# Fitting a nanobody to A-type ATP synthase subunit F

The starting design is a nanobody modelled against subunit F of the A-type ATP synthase from Haloferax volcanii, with its three binding loops, CDR1 to CDR3, gathered around an acidic helix and nearby loops. All structures and binding changes here come from a computer model judging predicted interfaces, and none is measured.

Target sequence: MSQEIAVIGSPDFTTGFRLAGVRKFENVPDEAKDDELDEAVTRTLEDEDVGIIVMHEDDLDHLSRNARQSVERSIEPTLVTLGGSGGASGLRDQIKRAIGIDLMDE

Starting nanobody: QLQLVESGGGLVQPGGSLRLSCEASGFTGRFSPVGWYRQAPGKQRELVAFIRVLGDTKYADSVKGRFTISRDNAKNTVYLQMNSLRPEDTAIYYCAKARGGGGLDLESAYPYWGKGTPVTVSS

Predicted starting complex, target first:
Amino acid sequence: MSQEIAVIGSPDFTTGFRLAGVRKFENVPDEAKDDELDEAVTRTLEDEDVGIIVMHEDDLDHLSRNARQSVERSIEPTLVTLGGSGGASGLRDQIKRAIGIDLMDE
Amino acid sequence: QLQLVESGGGLVQPGGSLRLSCEASGFTGRFSPVGWYRQAPGKQRELVAFIRVLGDTKYADSVKGRFTISRDNAKNTVYLQMNSLRPEDTAIYYCAKARGGGGLDLESAYPYWGKGTPVTVSS
């Protein structure tokens, strides 16, 4: 059974995935991340239809320790982080990898 | 297949305590919100409490202060500790697993149900 990708982050981050056909999002603006990102991660961990969670790696620093450990250790759904030292050109490739892997997993 | 199995029910005197367990089989490493429901004879099934994956809880007003829901994710088990039991707590108790975090007050949020464990509070 195929499972969906959920993308969590600022609208700037999530918009690229929407254009690539991802349908599950938690939009959290940068200024609200310390207050709202824990709940966004919680909702996504709880969503039975989600198999992959995509977040920018820097966003993990806004999570409580409990939420961060939970999402990092989750087997299903599994966390994929983007935005490492690869810069802007790497983001497109990371999006393609995340989308392609999930869409072929049936 | 995912299966939910309740245990711990029985006959108890008013003022007594019971601890219900809900164990999930077929677990694949996914955590989900779990609710406890109860249905007394001739009554509609009602929510008793739910617990979210990171531990947030909510209780029906009728059980606040007497019942405690908890989870042990390592054992894939959710518990309902029931203290200060009253005859009106007599019911079949069901655990239920949600698809996601939305609408956990609503039965429609819970597609997966155990078969129930009876609890009788009587002198």
């Amino acid at each position: 059974m195929s499972q969906e990708i959920a993308v969590i982050g600022s609208p700037d981050f999530t918009t690229g995935f929407r254009l690539a056909g991802v349908r599950k999002f938690e939009n959290v603006p940068d200024e609200a991340k310390d207050d709202e990102l824990d709940e966004a991660v919680t909702r996504t961990l709880e969503d039975e239809d989600v198999g992959i969670i995509v977040m920018h790696e820097d966003d993990l620093d806004h999570l409580s320790r409990n939420a961060r450990q939970s999402v990092e250790r989750s087997i299903e759904p599994t966390l994929v982080t983007l935005g490492g030292s690869g810069g802007a050109s790497g983001l497109r490739d990371q999006i393609k990898r995340a989308i392609g892997i999930d869409l072929m997993d049936e | 297949q995912l299966q939910l199995v309740e245990s711990g029910g029985g006959l108890v005197q008013p003022g007594g305590s019971l601890r219900l367990s809900c164990e999930a089989s077929g677990f694949t490493g996914r955590f989900s919100p779990v609710g406890w429901y109860r249905q007394a004879p001739g009554k509609q099934r009602e929510l008793v409490a739910f617990i979210r994956v990171l531990g947030d809880t909510k209780y029906a007003d009728s059980v606040k202060g007497r019942f405690t829901i908890s989870r042990d994710n390592a054992k894939n088990t959710v518990y309902l500790q029931m203290n200060s039991l009253r005859p009106e707590d007599t019911a079949i108790y069901y655990c239920a697993k949600a698809r996601g975090g939305g609408g956990l007050d609503l039965e429609s949020a819970y597609p997966y149900w155990g078969k129930g464990t009876p609890v009788t509070v009587s002198s």

Numbering runs sequentially along each chain, without an antibody scheme. In CDR2, Arg52 forms salt bridges with target Glu39 and Glu46, the Val53 backbone hydrogen-bonds to target Glu46, and Leu54 rests on target Thr42 and Ala67. In CDR1, Thr28 and Arg30 engage target Glu76, Arg30 also bonds to the backbone of target Asp47 and Val50, and Pro33 lies against target Glu46. In CDR3, Arg99 and Tyr112 hold target Glu48.

Each variant is built from and compared with the working design, the best so far. Changes are always in the binder.

## 1. Arg52Asn + Gly101Tyr

Arg52Asn + Gly101Tyr comes out far behind in the prediction, with no reliable placement on the target. Short, neutral asparagine cannot reproduce the salt bridges to target Glu39 and Glu46, while tyrosine adds bulk where glycine only grazed target Glu46. Either could be responsible.

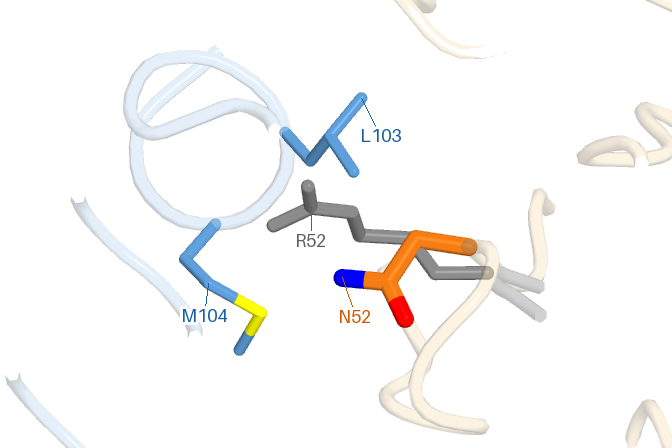
Arg52Asn near target Leu103 and Met104, with the old binder overlaid on the new pose; old side chains are gray, new ones orange and target residues blue. Throughout, dashed lines are the polar contacts of just the one model drawn; the description keeps to bonds found in a majority of the models.

## 2. Arg99Tyr + Pro111Ala

Arg99Tyr + Pro111Ala is predicted to diminish binding sharply, and the model finds no convincing pose. Tyrosine lacks the charge that paired arginine with target Glu48. Binder Pro111 has no lasting target contact, though its rigid ring may shape CDR3.

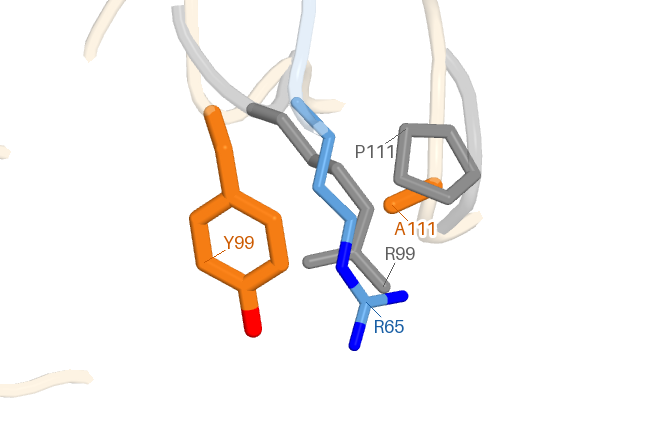
Arg99Tyr + Pro111Ala with target Arg65, the old binder overlaid on the new pose.

## 3. Leu54Met + Gly101Arg

Leu54Met + Gly101Arg is less likely to bind, by the model. Methionine keeps leucine's contacts with target Thr42 and Ala67, reaches target Ser70 and bonds through its backbone to target Asn66. The new arginine pairs with target Glu26 and Asp47 but approaches the target's positive Lys24 and Arg43, while binder Arg30 shifts partners. Repulsion or that shift may outweigh the new salt bridges.

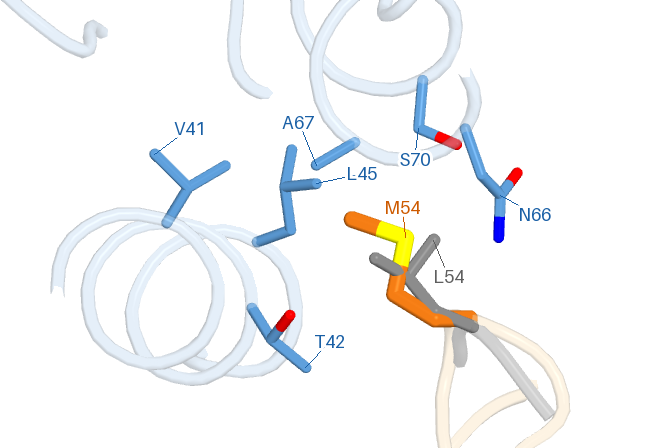
Leu54Met among target Thr42, Asn66, Ala67 and Ser70.

## 4. Thr57Ser + Gly100Lys

Thr57Ser + Gly100Lys comes out ahead in the prediction and becomes the working design. Neither residue at position 57 holds a steady contact. Where glycine only brushed target Glu46 and Asp47, lysine lies against that aspartate, and binder Lys97 gains a salt bridge to target Glu48. A positive side chain plausibly suits this acidic loop, despite target Lys24 nearby.

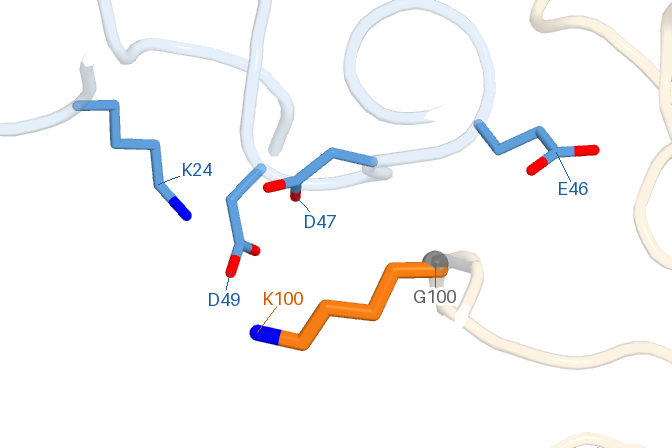
Gly100Lys beside target Lys24, Glu46, Asp47 and Asp49.

## 5. Lys100Gly

Lys100Gly is predicted to diminish binding. The packing against target Asp47 disappears, as does a salt bridge from binder Arg99 to target Asp49. Because binder Ser57 remains, this reversal isolates the lysine as useful, and it stays.

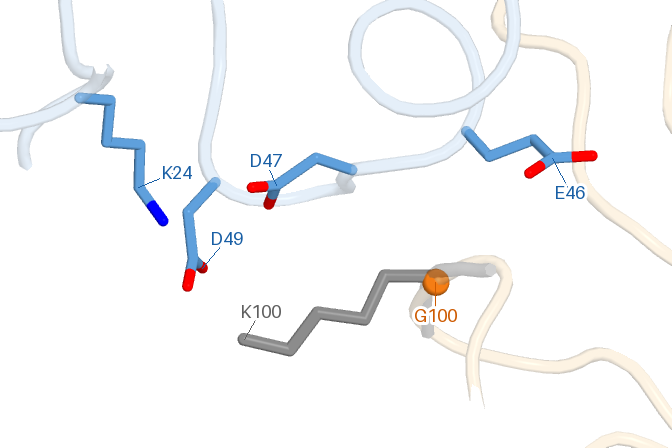
Lys100Gly beside target Lys24, Glu46, Asp47 and Asp49.

## 6. Ser32Ala + Leu54Asp

Ser32Ala + Leu54Asp falls behind in the prediction. Alanine loses serine's hydrogen bond to target Glu46. Aspartate bonds to target Thr42 but gives up leucine's contact with target Ala67 and its backbone bond to target Asn66. Adding negative charge beside an acidic helix is a plausible cost, although the changes are not separated.

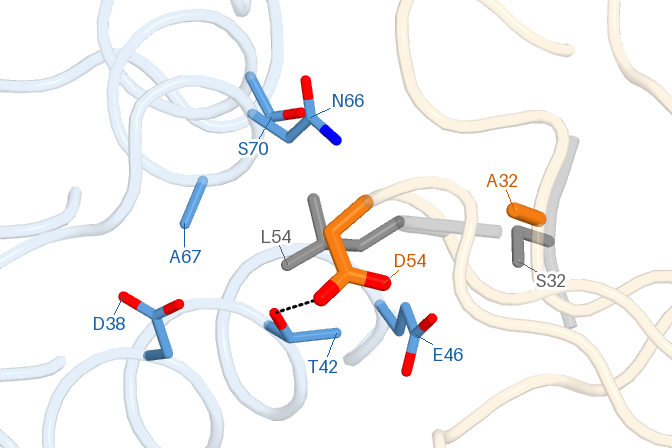
Ser32Ala + Leu54Asp with target Asp38, Thr42, Glu46, Asn66 and Ala67.

## 7. Arg30Tyr + Ser32Asp

With Arg30Tyr + Ser32Asp, the nanobody is far less likely to bind, by the model, and has no trustworthy pose. In the working design, binder Arg30 leans on target Leu45 and binder Ser32 bonds to target Glu46. Aspartate might repel that glutamate, or the ring might fit poorly; this pair cannot tell us which.

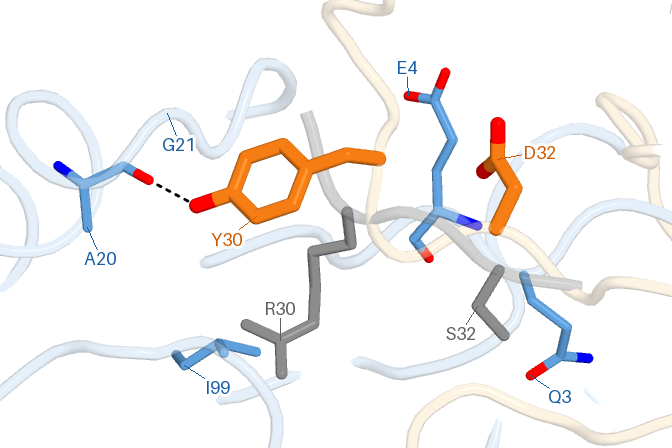
Arg30Tyr + Ser32Asp with target Gln3, Glu4, Ala20, Gly21 and Ile99, the old binder overlaid on the new pose.

## 8. Arg30Leu

Arg30Leu comes out behind in the prediction. Leucine touches target Leu45 as arginine did, but binder Lys97 loses its salt bridge to target Glu48. The local packing does not explain the result, though position 30 may prefer a side chain capable of hydrogen bonding.

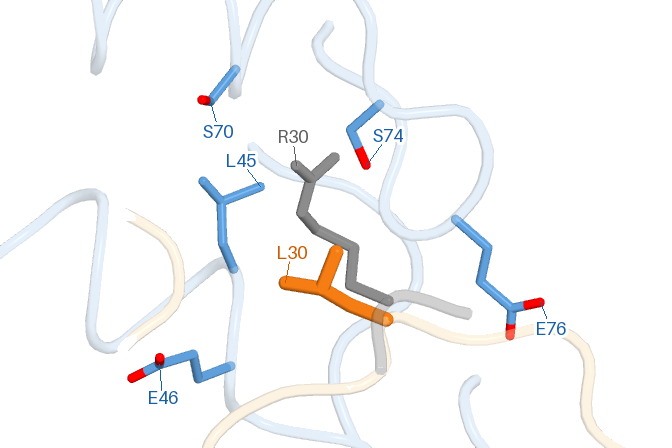
Arg30Leu near target Leu45, Ser70, Ser74 and Glu76.

## 9. Val53His + Lys100Arg

The model expects Val53His + Lys100Arg to diminish binding. Histidine keeps valine's contacts with target Leu45 and Glu46 but loses target Thr42. Arginine, still near target Lys24, forms salt bridges with target Asp47 and Asp49. Meanwhile binder Lys97 and Arg99 lose their bridges to target Glu48 and Asp49 respectively, and binder Leu54 loses its backbone bond. The gains at one position may come at its neighbours' expense.

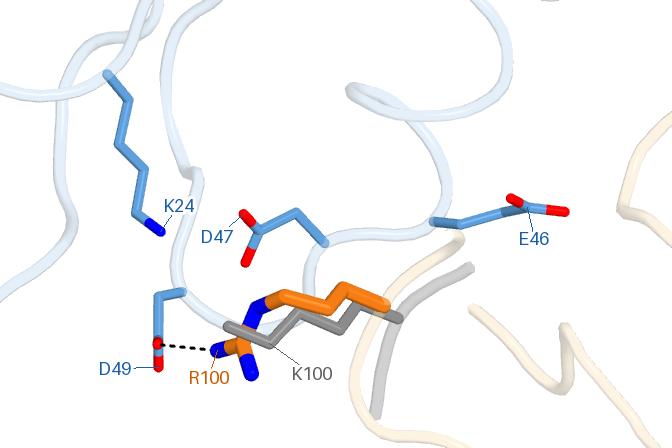
Lys100Arg beside target Lys24, Glu46, Asp47 and Asp49.

## 10. Pro33Lys + Leu54Ser

Pro33Lys + Leu54Ser lands far behind in the prediction, leaving no dependable complex to inspect. The proline that lay against target Glu46 becomes long and flexible, and the leucine on target Ala67 becomes small and polar. Lost loop shape, lost packing or both could matter.

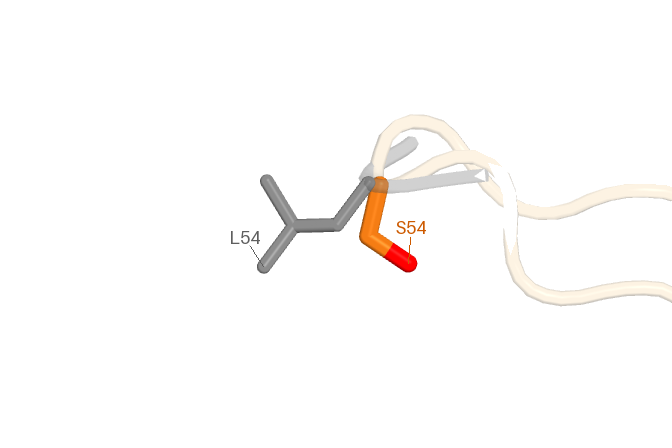
Leu54Ser with the old binder overlaid on the new pose and no target residue near enough to draw.

## 11. Thr28Tyr + Arg99Asn

Thr28Tyr + Arg99Asn comes out about level in the prediction and is not kept. Tyrosine loses threonine's hydrogen bond to target Glu76. Asparagine gives up the salt bridges to target Glu48 and Asp49, yet keeps the backbone bond and packing with that glutamate and adds a hydrogen bond to it. Binder Lys100 also gains a backbone bond to target Glu46 and moves clear of target Lys24, which may offset the losses.

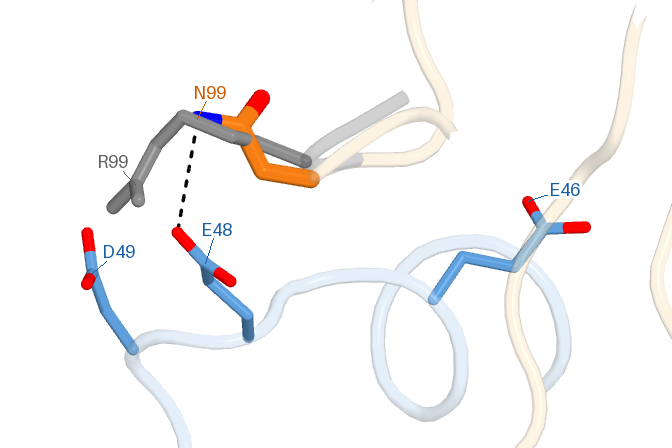
Arg99Asn with target Glu46, Glu48 and Asp49.

## 12. Arg52Asn

Arg52Asn alone is predicted to diminish binding greatly, and the model cannot place the nanobody with confidence. This change could therefore account for variant 1 by itself. Arginine's reach and charge, spanning target Glu39 and Glu46 along one face of the helix, appear to anchor the interface.

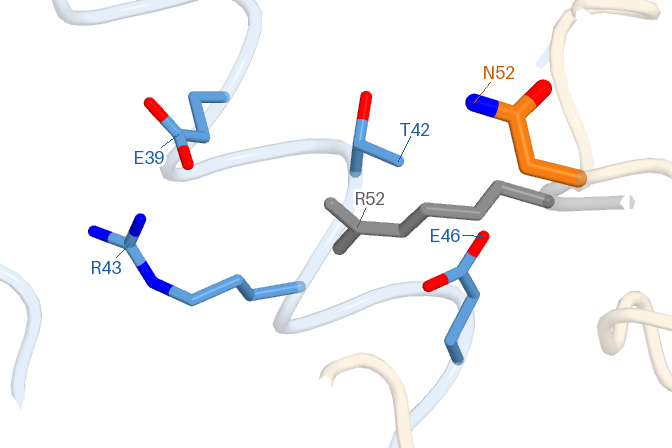
Arg52Asn with target Glu39, Thr42, Arg43 and Glu46.

## 13. Gly29Arg + Ser32Gly

Gly29Arg + Ser32Gly is more likely to bind, by the model, and both changes join the working design. Position 29 only grazes target Glu76 before and after, position 32 loses its hydrogen bond to target Glu46, and binder Arg30 gains a bond to the backbone of target Glu76. These contacts explain little. Glycine's flexibility may let CDR1 settle more comfortably.

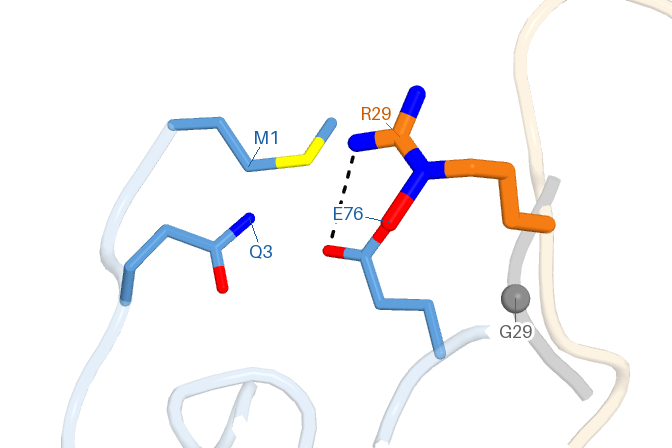
Gly29Arg near target Met1, Gln3 and Glu76.

## 14. Arg99Tyr

Arg99Tyr trails the new working design in the prediction. Tyrosine retains the backbone bond and packing with target Glu48 and hydrogen-bonds to target Asp49, but forms a salt bridge with neither. Binder Tyr112 also stops packing against target Glu48. Since neutral asparagine was tolerated in variant 11, the ring's bulk may matter alongside the missing charge.

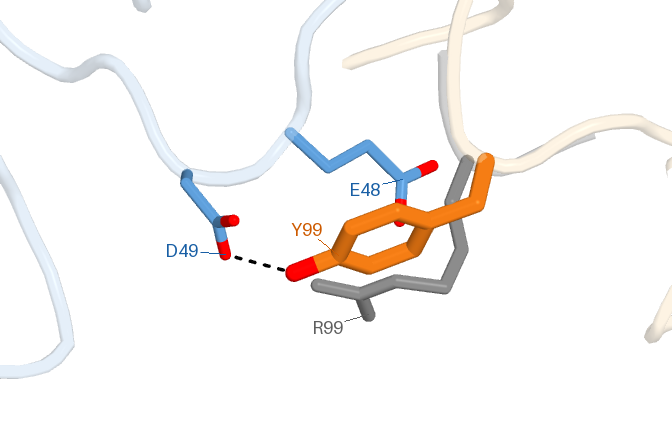
Arg99Tyr with target Glu48 and Asp49.

## 15. Arg29Gly + Lys100Gly

Arg29Gly + Lys100Gly makes binding less likely, by the model. Position 29 gives up only a faint touch on target Glu76, whereas position 100 loses its packing on target Asp47 and the salt bridge it now makes with target Asp49. Binder Arg30 changes partners too. Variant 5 makes the missing lysine the likelier cause.

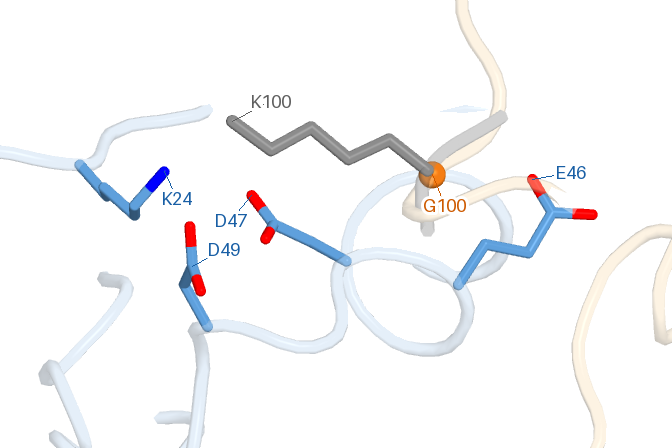
Lys100Gly beside target Lys24, Glu46, Asp47 and Asp49.

## 16. Arg30Tyr

Arg30Tyr is predicted to boost binding slightly and is carried forward. The outgoing arginine paired with target Glu76 and bonded to the backbone of target Asp47 and Val50. Tyrosine instead lies against target Leu45, Ser70 and Ser74, hydrogen-bonds to target Ser70 and pairs backbone to backbone with target Glu76.

Binder Arg29 takes over the bonds to target Asp47 and Val50, so the loop appears to gain aromatic packing while retaining an arginine's role. The same change fared very differently in variant 7, where the binder had Gly29 and Asp32.

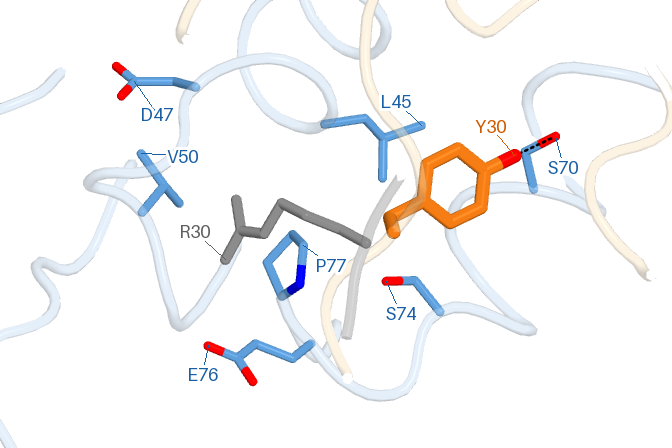
Arg30Tyr among target Leu45, Asp47, Val50, Ser70, Ser74 and Glu76.

## 17. Tyr30Gly + Leu54Asn

Tyr30Gly + Leu54Asn comes out behind in the prediction. Glycine preserves the backbone bond to target Glu76 but none of the ring's contacts. Asparagine trades target Asn66 and Ala67 for target Thr42, which binder Val53 stops touching. Both changes remove nonpolar surface, and either may contribute.

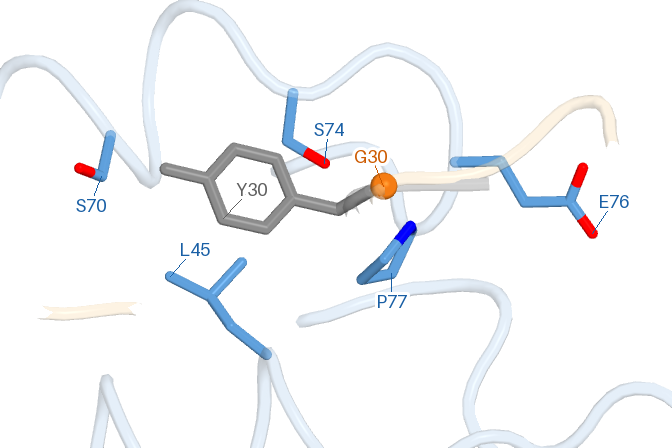
Tyr30Gly with target Leu45, Ser70, Ser74, Glu76 and Pro77.

## 18. Arg29Gly + Tyr30Arg

Arg29Gly + Tyr30Arg leaves predicted binding about unchanged, so the working design stands. The ring's contacts go, but arginine at position 30 resumes the salt bridge to target Glu76 and the bonds to the backbone of target Asp47 and Val50. Either position can apparently supply this arginine. This variant differs from variant 4 only by Ser32Gly, which indirectly points to that glycine as helpful in variant 13.

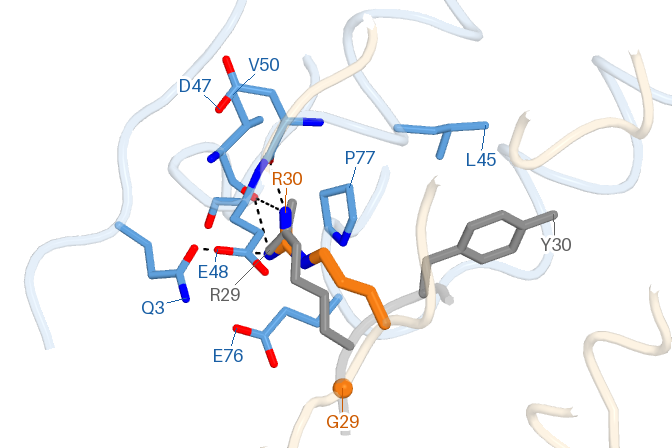
Arg29Gly + Tyr30Arg with target Gln3, Asp47, Glu48, Val50 and Glu76.

## 19. The final design and what the target wants

The best design overall is variant 16, carrying Gly29Arg + Arg30Tyr + Ser32Gly + Thr57Ser + Gly100Lys. It comes out far ahead of the start in the prediction, with a confidently modelled interface.

Final nanobody: QLQLVESGGGLVQPGGSLRLSCEASGFTRYFGPVGWYRQAPGKQRELVAFIRVLGDSKYADSVKGRFTISRDNAKNTVYLQMNSLRPEDTAIYYCAKARKGGGLDLESAYPYWGKGTPVTVSS

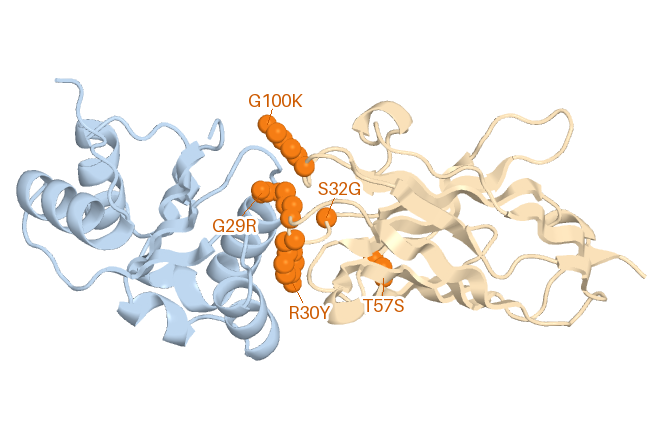
The whole final complex, with the target pale blue, the binder pale orange and side chains that differ from the start as orange spheres.

The predictions favor well-placed positive charge against the target's acidic helix and the loop after it. The clearest case is binder Arg52, spanning target Glu39 and Glu46. Binder Lys100 suits target Asp47 and Asp49, while binder Lys97, Arg99 and Tyr112 surround target Glu48. Asparagine may also serve at position 99, though it was tried only in a pair.

In CDR1, the model favors an arginine at 29 or 30 that reaches target Glu76 and the backbone of target Asp47 and Val50, probably helped by glycine at 32. With arginine at 29, tyrosine at 30 adds a slight advantage. Binder Pro33, Val53 and Leu54 supply nonpolar packing that seems worth keeping, although every replacement there came with a second change.

The predictions argue against asparagine at binder position 52, glycine at 100, leucine at 30 and tyrosine at 99. Less directly, they discourage acids at 32 or 54 and large side chains at 101, where arginine meets the target's own Lys24 and Arg43.